Interviewer: The target is a DUF4351 domain-containing protein from Cyanophyceae, and the binder is a nanobody. The target sequence is: MKTMEQIDAWYEAQINKAKLEEEFLGKQKSASAIIRAKFGAEVLTPQIVRQLEQLNDQQLDDFIALIFNWQQPREMDSWLSGIEKV
The starting nanobody, our first parent, is: QVQLVESGGGLVQAGGSLKVSCAASGRTIRIYDMAWFRQAPGKEREFVSGIRWDGGTTYADSVKGRFTISRDNTKNTVSLQMDSLKPEDTAVYYCAANLNWSSGPLPEGQVHYWGQGTQVTVSS

A model of the two together, with the target as the first chain:
């Protein structure tokens, strides 16, 4: 028979996992919204969307921080292309 | 990357009902805005209905009151219930996904992922 402490720990682990997934998905959504607001909807092409989808959590944090400094969509394109290299 | 596969198309008599479904794979659709388009022979593809990530819905005037779009993020599906069908509803129905849709009908040029389509035929 599981203790109340074991049941509580299991529930907290499930909640934390779901929270982290939600935060990651939210960052992807936010990144797309920032691109649209800053550079226009036409810049958010299917290719750019796929590149955003491939970023890991740290890369997504970096993207969101860096886009505030980019003045041209080309700077974003160059950064995303660099991530795809090994 | 998201793959979209439509199902549920078929032949139905005018006045009847049909439900088409779109199964998504590769990624959860939780953050995507989803839509249905249709294309009749010899015509351009047109927006039918959309449902935003947060549940907001939009319908083309020609289908308002007859069609209902819904999503189920846990099953990763989007559905279109089509009632009171007319011969002019005959078309290939396409599922579409967009990561950043603002409001109103989704422009075809802003669609990020397309399905391959399912045929709906309404006989008189």

Designer: Every structure and binding outcome we discuss comes from a structure prediction model, not from a measurement.

Interviewer: Would swapping the parent for the R27K, I31Y design improve our hit against the target?

Designer: No, it's a large predicted setback. Both residues sit in CDR1, counting positions straight along the chain. In the parent, R27 hydrogen-bonds to the target's Q28 and pairs its charge with the target's E53, while I31 packs on the target's L25 and makes a backbone hydrogen bond to K29. The model finds no dependable pose for the variant, so the new contacts can't be read. Lysine keeps the positive charge, so the bulkier, more polar tyrosine may be the harder swap, but the two edits aren't separated.

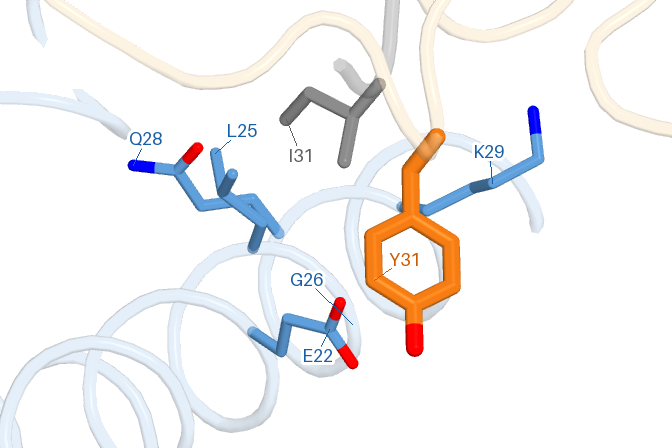
I31Y beside the target's L25 and K29, with the old side chain in gray, the new one in orange and the target's residues in blue. Only one of the repeated predictions is pictured each time, with dashes for its possible hydrogen bonds; the text counts only contacts that most of the models share.

Interviewer: Would D33E with Y113M disrupt binding to the target?

Designer: Yes, binding is predicted to be badly disrupted, and the parent stays. D33, in CDR1, forms a salt bridge with the target's K29. Y113, late in CDR3, packs on the target's R50 and E53 and hydrogen-bonds to E53. Again the variant has no trustworthy pose. Glutamate keeps the charge of D33, whereas methionine has no hydroxyl to offer E53. That makes Y113M the likelier problem, though this pair can't prove it.

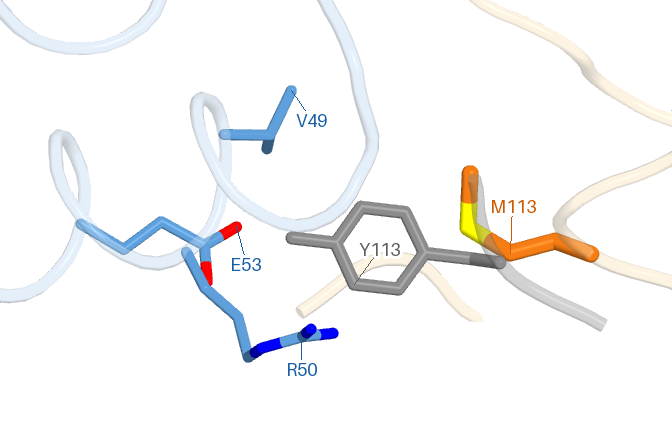
Y113M beside the target's V49, R50 and E53.

Interviewer: Weaker or stronger: the binder with Q110L?

Designer: Stronger, by a plain predicted margin, so this design becomes the parent. Q110 is in CDR3 and makes only marginal contact with the target's R36 and A41. L110 packs properly on A41, a small nonpolar residue, and greasy against greasy is a reasonable explanation. Nearby, the binder's N100 gains packing on the target's A33 but loses its backbone hydrogen bond to R36. As the only edit here, Q110L earns the credit.

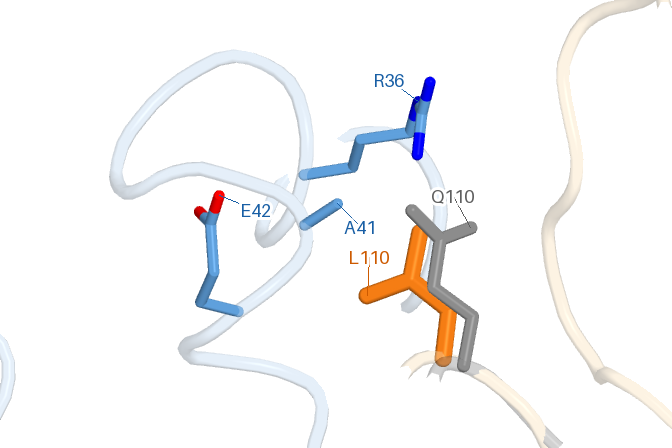
Q110L beside the target's R36, A41 and E42.

Interviewer: Would swapping the parent for the L99A, P107L design improve our hit?

Designer: No, the prediction is a large setback. L99 is a central CDR3 residue: its side chain packs on the target's S32 and V49, and its backbone hydrogen-bonds to K29. P107 has no steady contact with the target. With both changed, the model can't place the binder reliably. Alanine is much smaller than leucine, so lost packing is a fair suspicion, but P107L could also matter through the loop's shape.

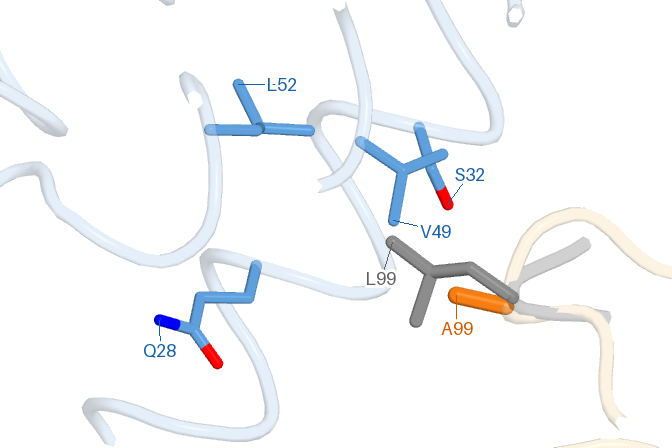
L99A laid onto the earlier design's pose, near the target's S32, V49 and L52.

Interviewer: Would W53D with S102D disrupt binding?

Designer: No, the pair is predicted to enhance it plainly, and it is carried forward. W53, in CDR2, packs on the target's K29. D53 replaces that packing with a salt bridge to the same lysine, and opposite charges suit each other. S102, in CDR3, only grazes the target's R36, and so does D102. The visible gain is therefore at position 53, but the edits come together, so the credit stays shared.

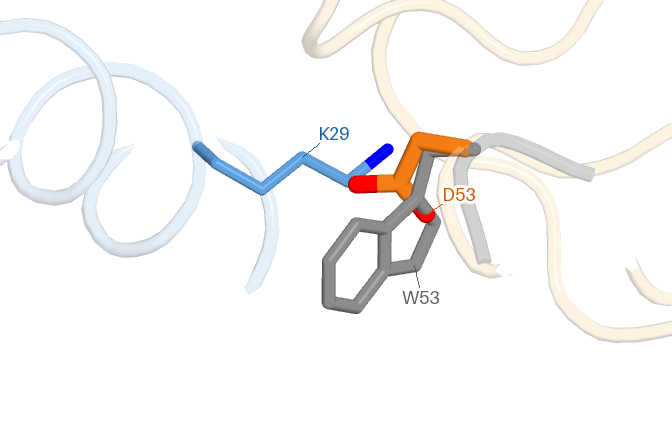
W53D facing the target's K29.

Interviewer: Weaker or stronger: the binder with R30K and H112L?

Designer: Much weaker, according to the prediction. In the parent, R30 in CDR1 forms a salt bridge with the target's E22. H112 in CDR3 packs on the target's L44 and V49, and its side chain hydrogen-bonds to the backbone of L44. No pose of the variant is reliable enough to read. Lysine can still carry a positive charge toward E22, but leucine can't replace histidine's hydrogen bond, so H112L is the stronger suspect, not a proven one.

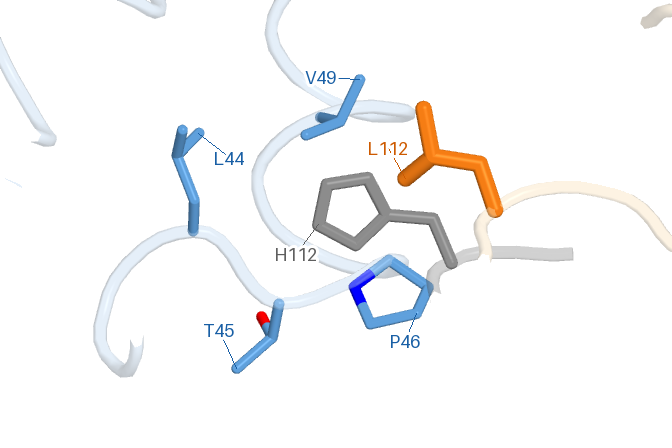
H112L beside the target's L44, P46 and V49.

Interviewer: Would swapping the parent for the N100Y, W101V design improve our hit?

Designer: No, it's a large setback in the predictions, even though this variant does have a readable pose. N100, in CDR3, hydrogen-bonds to the target's S32 and R36 and packs on S32 and A33. Y100 packs on A33 and R36 and keeps a backbone hydrogen bond to R36, but its contacts with S32 are gone. W101 and V101 both lie at the edge of R36. Tyrosine's extra bulk may fit poorly here. Elsewhere, Q1 of the binder loses a backbone hydrogen bond to E53. These modest changes don't fully explain so large a drop.

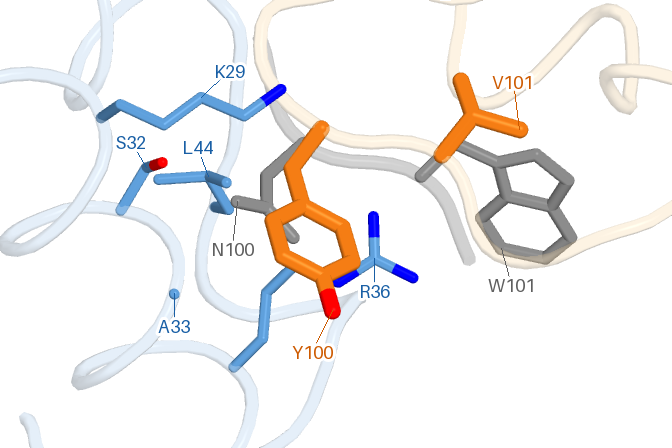
N100Y and W101V beside the target's S32, A33 and R36.

Interviewer: Would R27S with L99I disrupt binding?

Designer: Yes, severely, by the model's estimate. R27 in the parent packs on the target's E53, pairs with its charge, and hydrogen-bonds to Q28 and to the backbone of E53. L99 packs on S32 and V49 and makes its backbone bond to K29. The variant's pose can't be trusted. Serine is short and uncharged, so it can't form that salt bridge, while isoleucine is about as greasy as leucine. R27S looks like the costlier edit, but that is an inference from a pair.

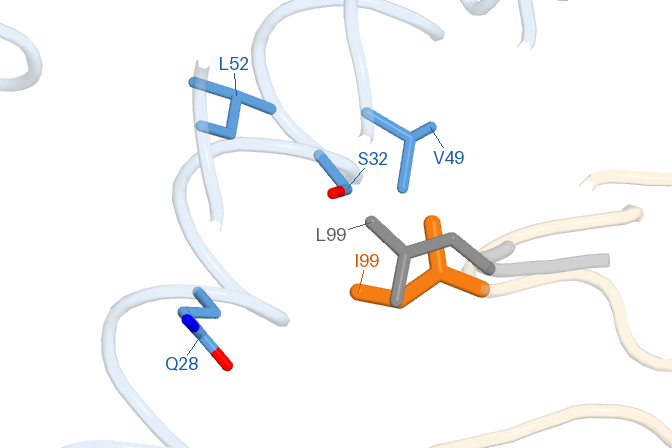
L99I near the target's S32, V49 and L52.

Interviewer: Weaker or stronger: the binder with D53A and N100A?

Designer: Far weaker, as predicted. D53 has a salt bridge with the target's K29, and N100 has its hydrogen bonds to S32 and R36 plus packing on S32 and A33. The model offers no dependable arrangement once both become alanine. Alanine has no charge to pair with K29, which may be part of the cost. How much belongs to N100A is unknown.

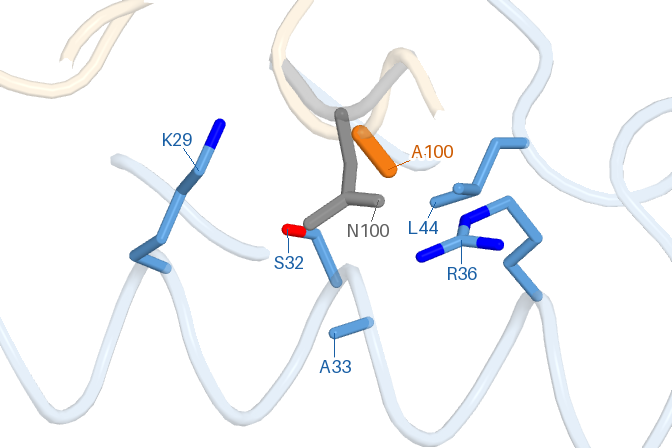
N100A near the target's S32, A33 and R36.

Interviewer: Would swapping the parent for the R30Y, H112W design improve our hit?

Designer: No, a large setback is expected. R30 pairs with the target's E22, and H112 holds the backbone of L44 while packing on L44 and V49. The variant doesn't settle into a confident pose. Tyrosine brings no positive charge to E22, and that is a plausible loss. Tryptophan is also far bulkier than histidine, so the result can't be pinned on either edit.

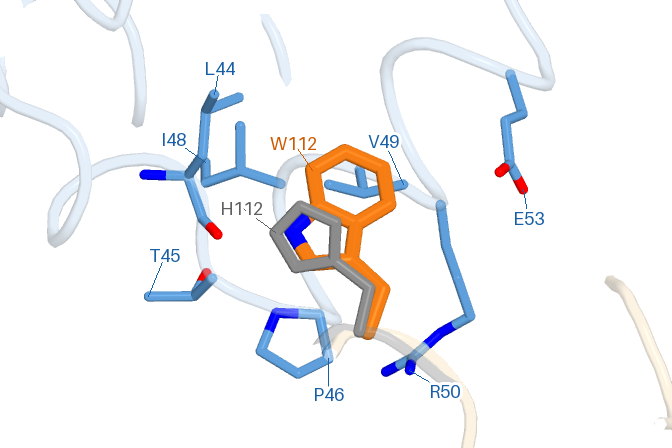
H112W laid onto the earlier design's pose, near the target's L44, P46 and V49.

Interviewer: Would D53E with L110V disrupt binding?

Designer: Yes, binding is predicted to be plainly weaker, though not collapsed. D53's salt bridge with the target's K29 becomes mere packing by E53, and L110's packing on A41 gives way to no steady contact from V110. Valine is shorter than leucine, which may explain the lost reach. H112 gains packing on the target's P46, while Q1 loses its backbone bond to E53. Both edited positions lose something, so the blame is shared.

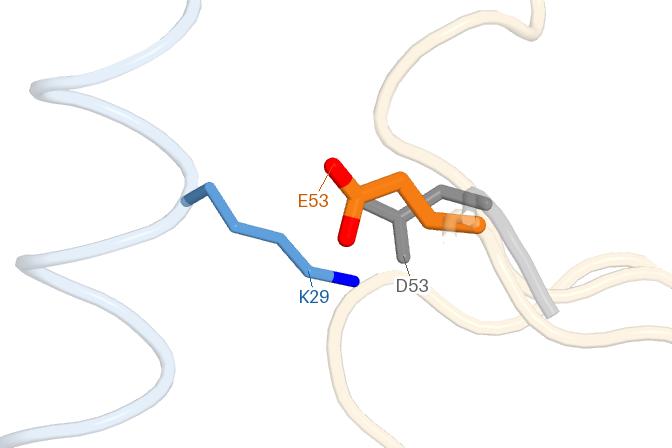
D53E beside the target's K29.

Interviewer: Weaker or stronger: the binder with D33F and L99I?

Designer: Stronger, by a plain predicted margin, and this is the new parent. That is surprising on contacts alone: D33 gives up its salt bridge with the target's K29, and F33 touches nothing steadily. D53 still pairs with that lysine, so the charge isn't left unanswered. I99 keeps the packing on S32 and V49 and adds E53, but loses the backbone bond to K29. N100 gains a side-chain hydrogen bond to the backbone of S32 and loses packing on A33, and Q1 loses its bond to E53. The contacts don't settle which edit helps.

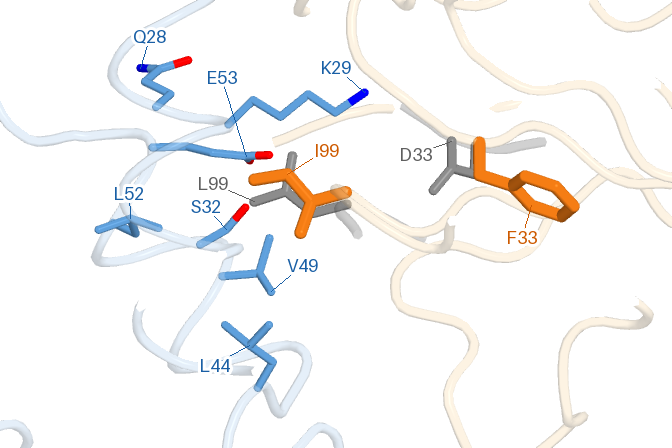
L99I and D33F near the target's K29, S32, V49 and E53.

Interviewer: Would swapping the parent for the I99V, Y113F design improve our hit?

Designer: No, it's predicted to be a large setback. I99 packs on the target's S32, V49 and E53. Y113 packs on V49 and R50 and hydrogen-bonds to E53. The model has no firm pose for the variant. Phenylalanine keeps tyrosine's ring but lacks the hydroxyl, so the link to E53 is a likely loss. Valine is also slightly smaller than isoleucine, and its share is unclear.

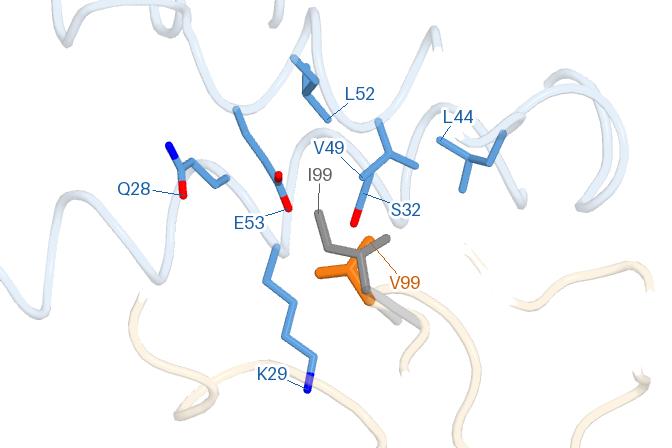
I99V laid onto the earlier design's pose, near the target's S32, V49 and E53.

Interviewer: Would I99L with N100G disrupt binding?

Designer: No, it enhances predicted binding by a plain margin, so the parent changes again. L99 packs on the target's S32 and V49 and gains a backbone hydrogen bond to R36, though contact with E53 goes. G100 has no side chain, so N100's packing and side-chain bonds at S32 vanish, but its backbone bond to R36 remains. Q1 regains its backbone bond to E53, and D53 adds packing on K29, while D102 loses a salt bridge with R36. The side chain of N100 seems dispensable in this setting, but the gain belongs to the pair.

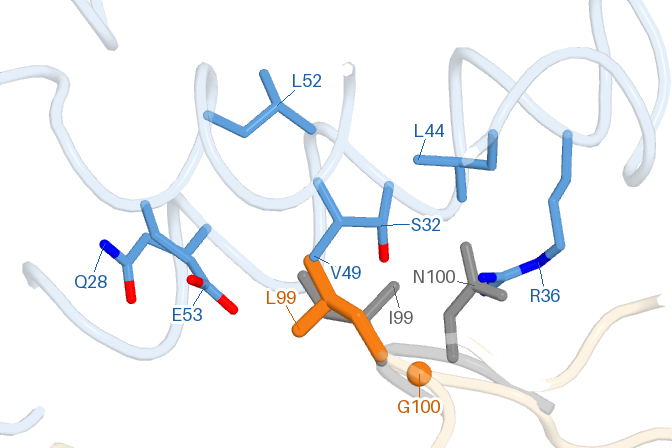
I99L and N100G near the target's S32, R36 and V49.

Interviewer: Weaker or stronger: the binder with I31T and L110H?

Designer: Much weaker in the prediction. I31 packs on the target's L25 and K29, but T31 reaches only L25. L110 packs on A41 and E42, but H110 keeps only A41. Both replacements are more polar, which may suit these greasy contacts less well. R27 also loses its salt bridge with E53, Y113 loses packing on V49, and L99's backbone bond moves from R36 to S32. The damage is spread out, so neither edit takes all the blame.

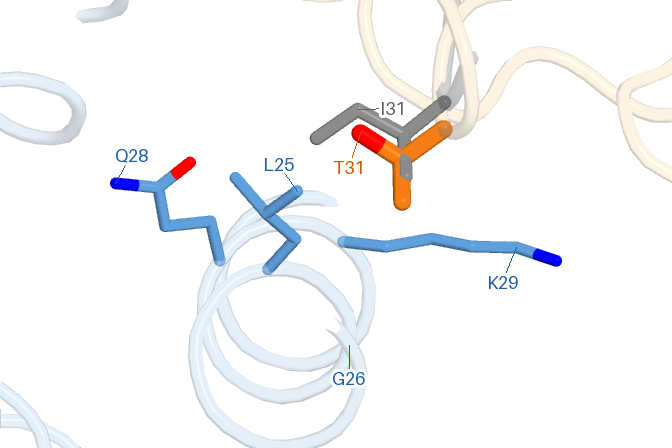
I31T beside the target's L25 and K29.

Interviewer: Would swapping the parent for the I31P, L110V design improve our hit?

Designer: No, another large setback is predicted. P31 keeps packing on the target's L25 but loses K29, and V110 keeps A41 but loses E42. Both side chains are smaller than the ones they replace, so thinner packing is a plausible cause. L99's backbone bond shifts from R36 to S32. D102 regains its salt bridge with R36, which evidently doesn't rescue the design.

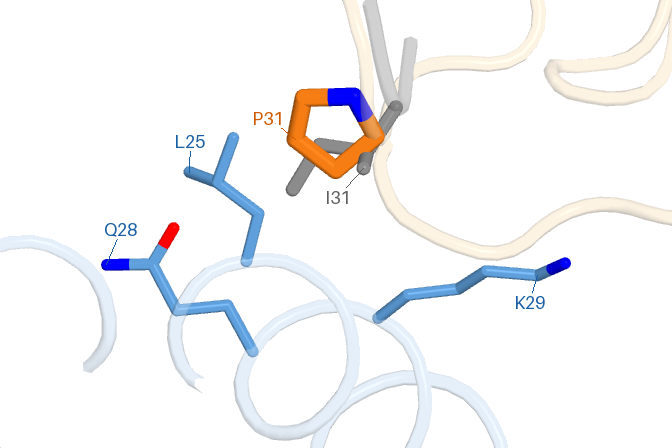
I31P beside the target's L25 and K29.

Interviewer: Would L110E disrupt binding?

Designer: Yes, severely, the model suggests, and here a single edit carries the blame. L110 packs on the target's A41 and E42, whereas E110 only brushes A41. Putting a negative charge near E42, itself negative, is a likely reason. I31 also loses packing on K29, Y113 loses V49, and L99's backbone bond moves to S32.

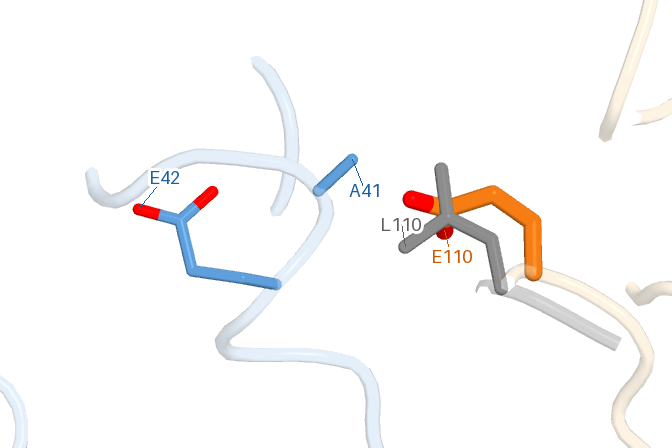
L110E beside the target's A41 and E42.

Interviewer: Weaker or stronger: the binder with Y32A and N98V?

Designer: Far weaker, by prediction. Y32, in CDR1, hydrogen-bonds to the target's E53, and N98, in CDR3, only skims R36. The variant has no reliable pose. Alanine can't make the side-chain bond to E53, so Y32A is the more likely cause, though N98V isn't cleared.

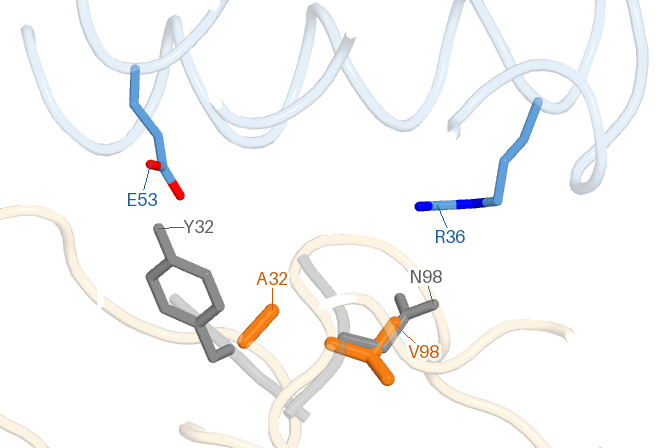
Y32A and N98V laid onto the earlier design's pose, near the target's R36 and E53.

Interviewer: Which design stands as the best overall?

Designer: The one with I99L and N100G, still the parent. It is predicted to be far better than the starting nanobody, with a confident interface. Against the start it carries D33F, W53D, N100G, S102D and Q110L, with position 99 back to leucine. Its sequence is: QVQLVESGGGLVQAGGSLKVSCAASGRTIRIYFMAWFRQAPGKEREFVSGIRDDGGTTYADSVKGRFTISRDNTKNTVSLQMDSLKPEDTAVYYCAANLGWDSGPLPEGLVHYWGQGTQVTVSS

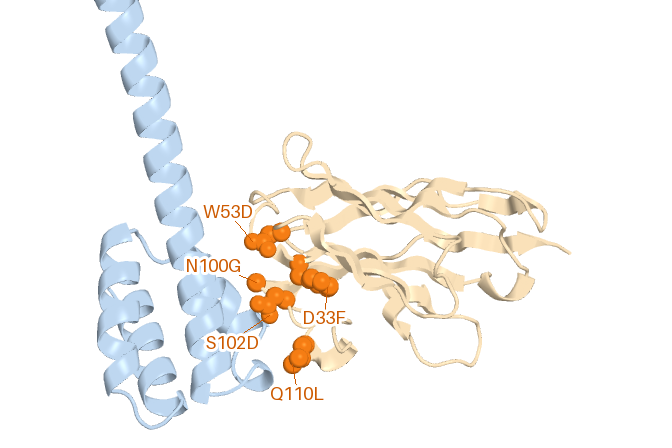
The whole final complex, with the target in pale blue, the binder in pale orange and the side chains that differ from the start as orange spheres.

Interviewer: So what does this target want from a binder?

Designer: The predictions favor matching charge to charge and grease to grease. The target's K29 favors an aspartate at position 53: glutamate and alanine there both came in losing pairs. The target's acidic E22 and E53 face R30 and R27, and every design that changes either arginine fails, always alongside another edit.

E53 also takes hydrogen bonds from Y32 and Y113, so keep those tyrosines. Methionine and phenylalanine at 113, and alanine at 32, all appear in failing pairs.

For greasy contacts, keep isoleucine at 31 and leucine at 110. Position 110 has the clearest evidence: leucine alone helps and glutamate alone hurts, while valine and histidine lose in pairs. Position 99 favors a large aliphatic side chain. Leucine and isoleucine both appear in winning designs, though isoleucine also appears in a losing one, and the smaller alanine and valine appear only in losing ones.

Keep H112 for the backbone of L44, since leucine and tryptophan both lose there in pairs. At position 100, glycine is accepted, while tyrosine and alanine sit in losing pairs, so the lesson there is tentative. Above all, avoid a negative charge near E42, and don't trade a well-packed side chain for a smaller or more polar one without a contact to replace it.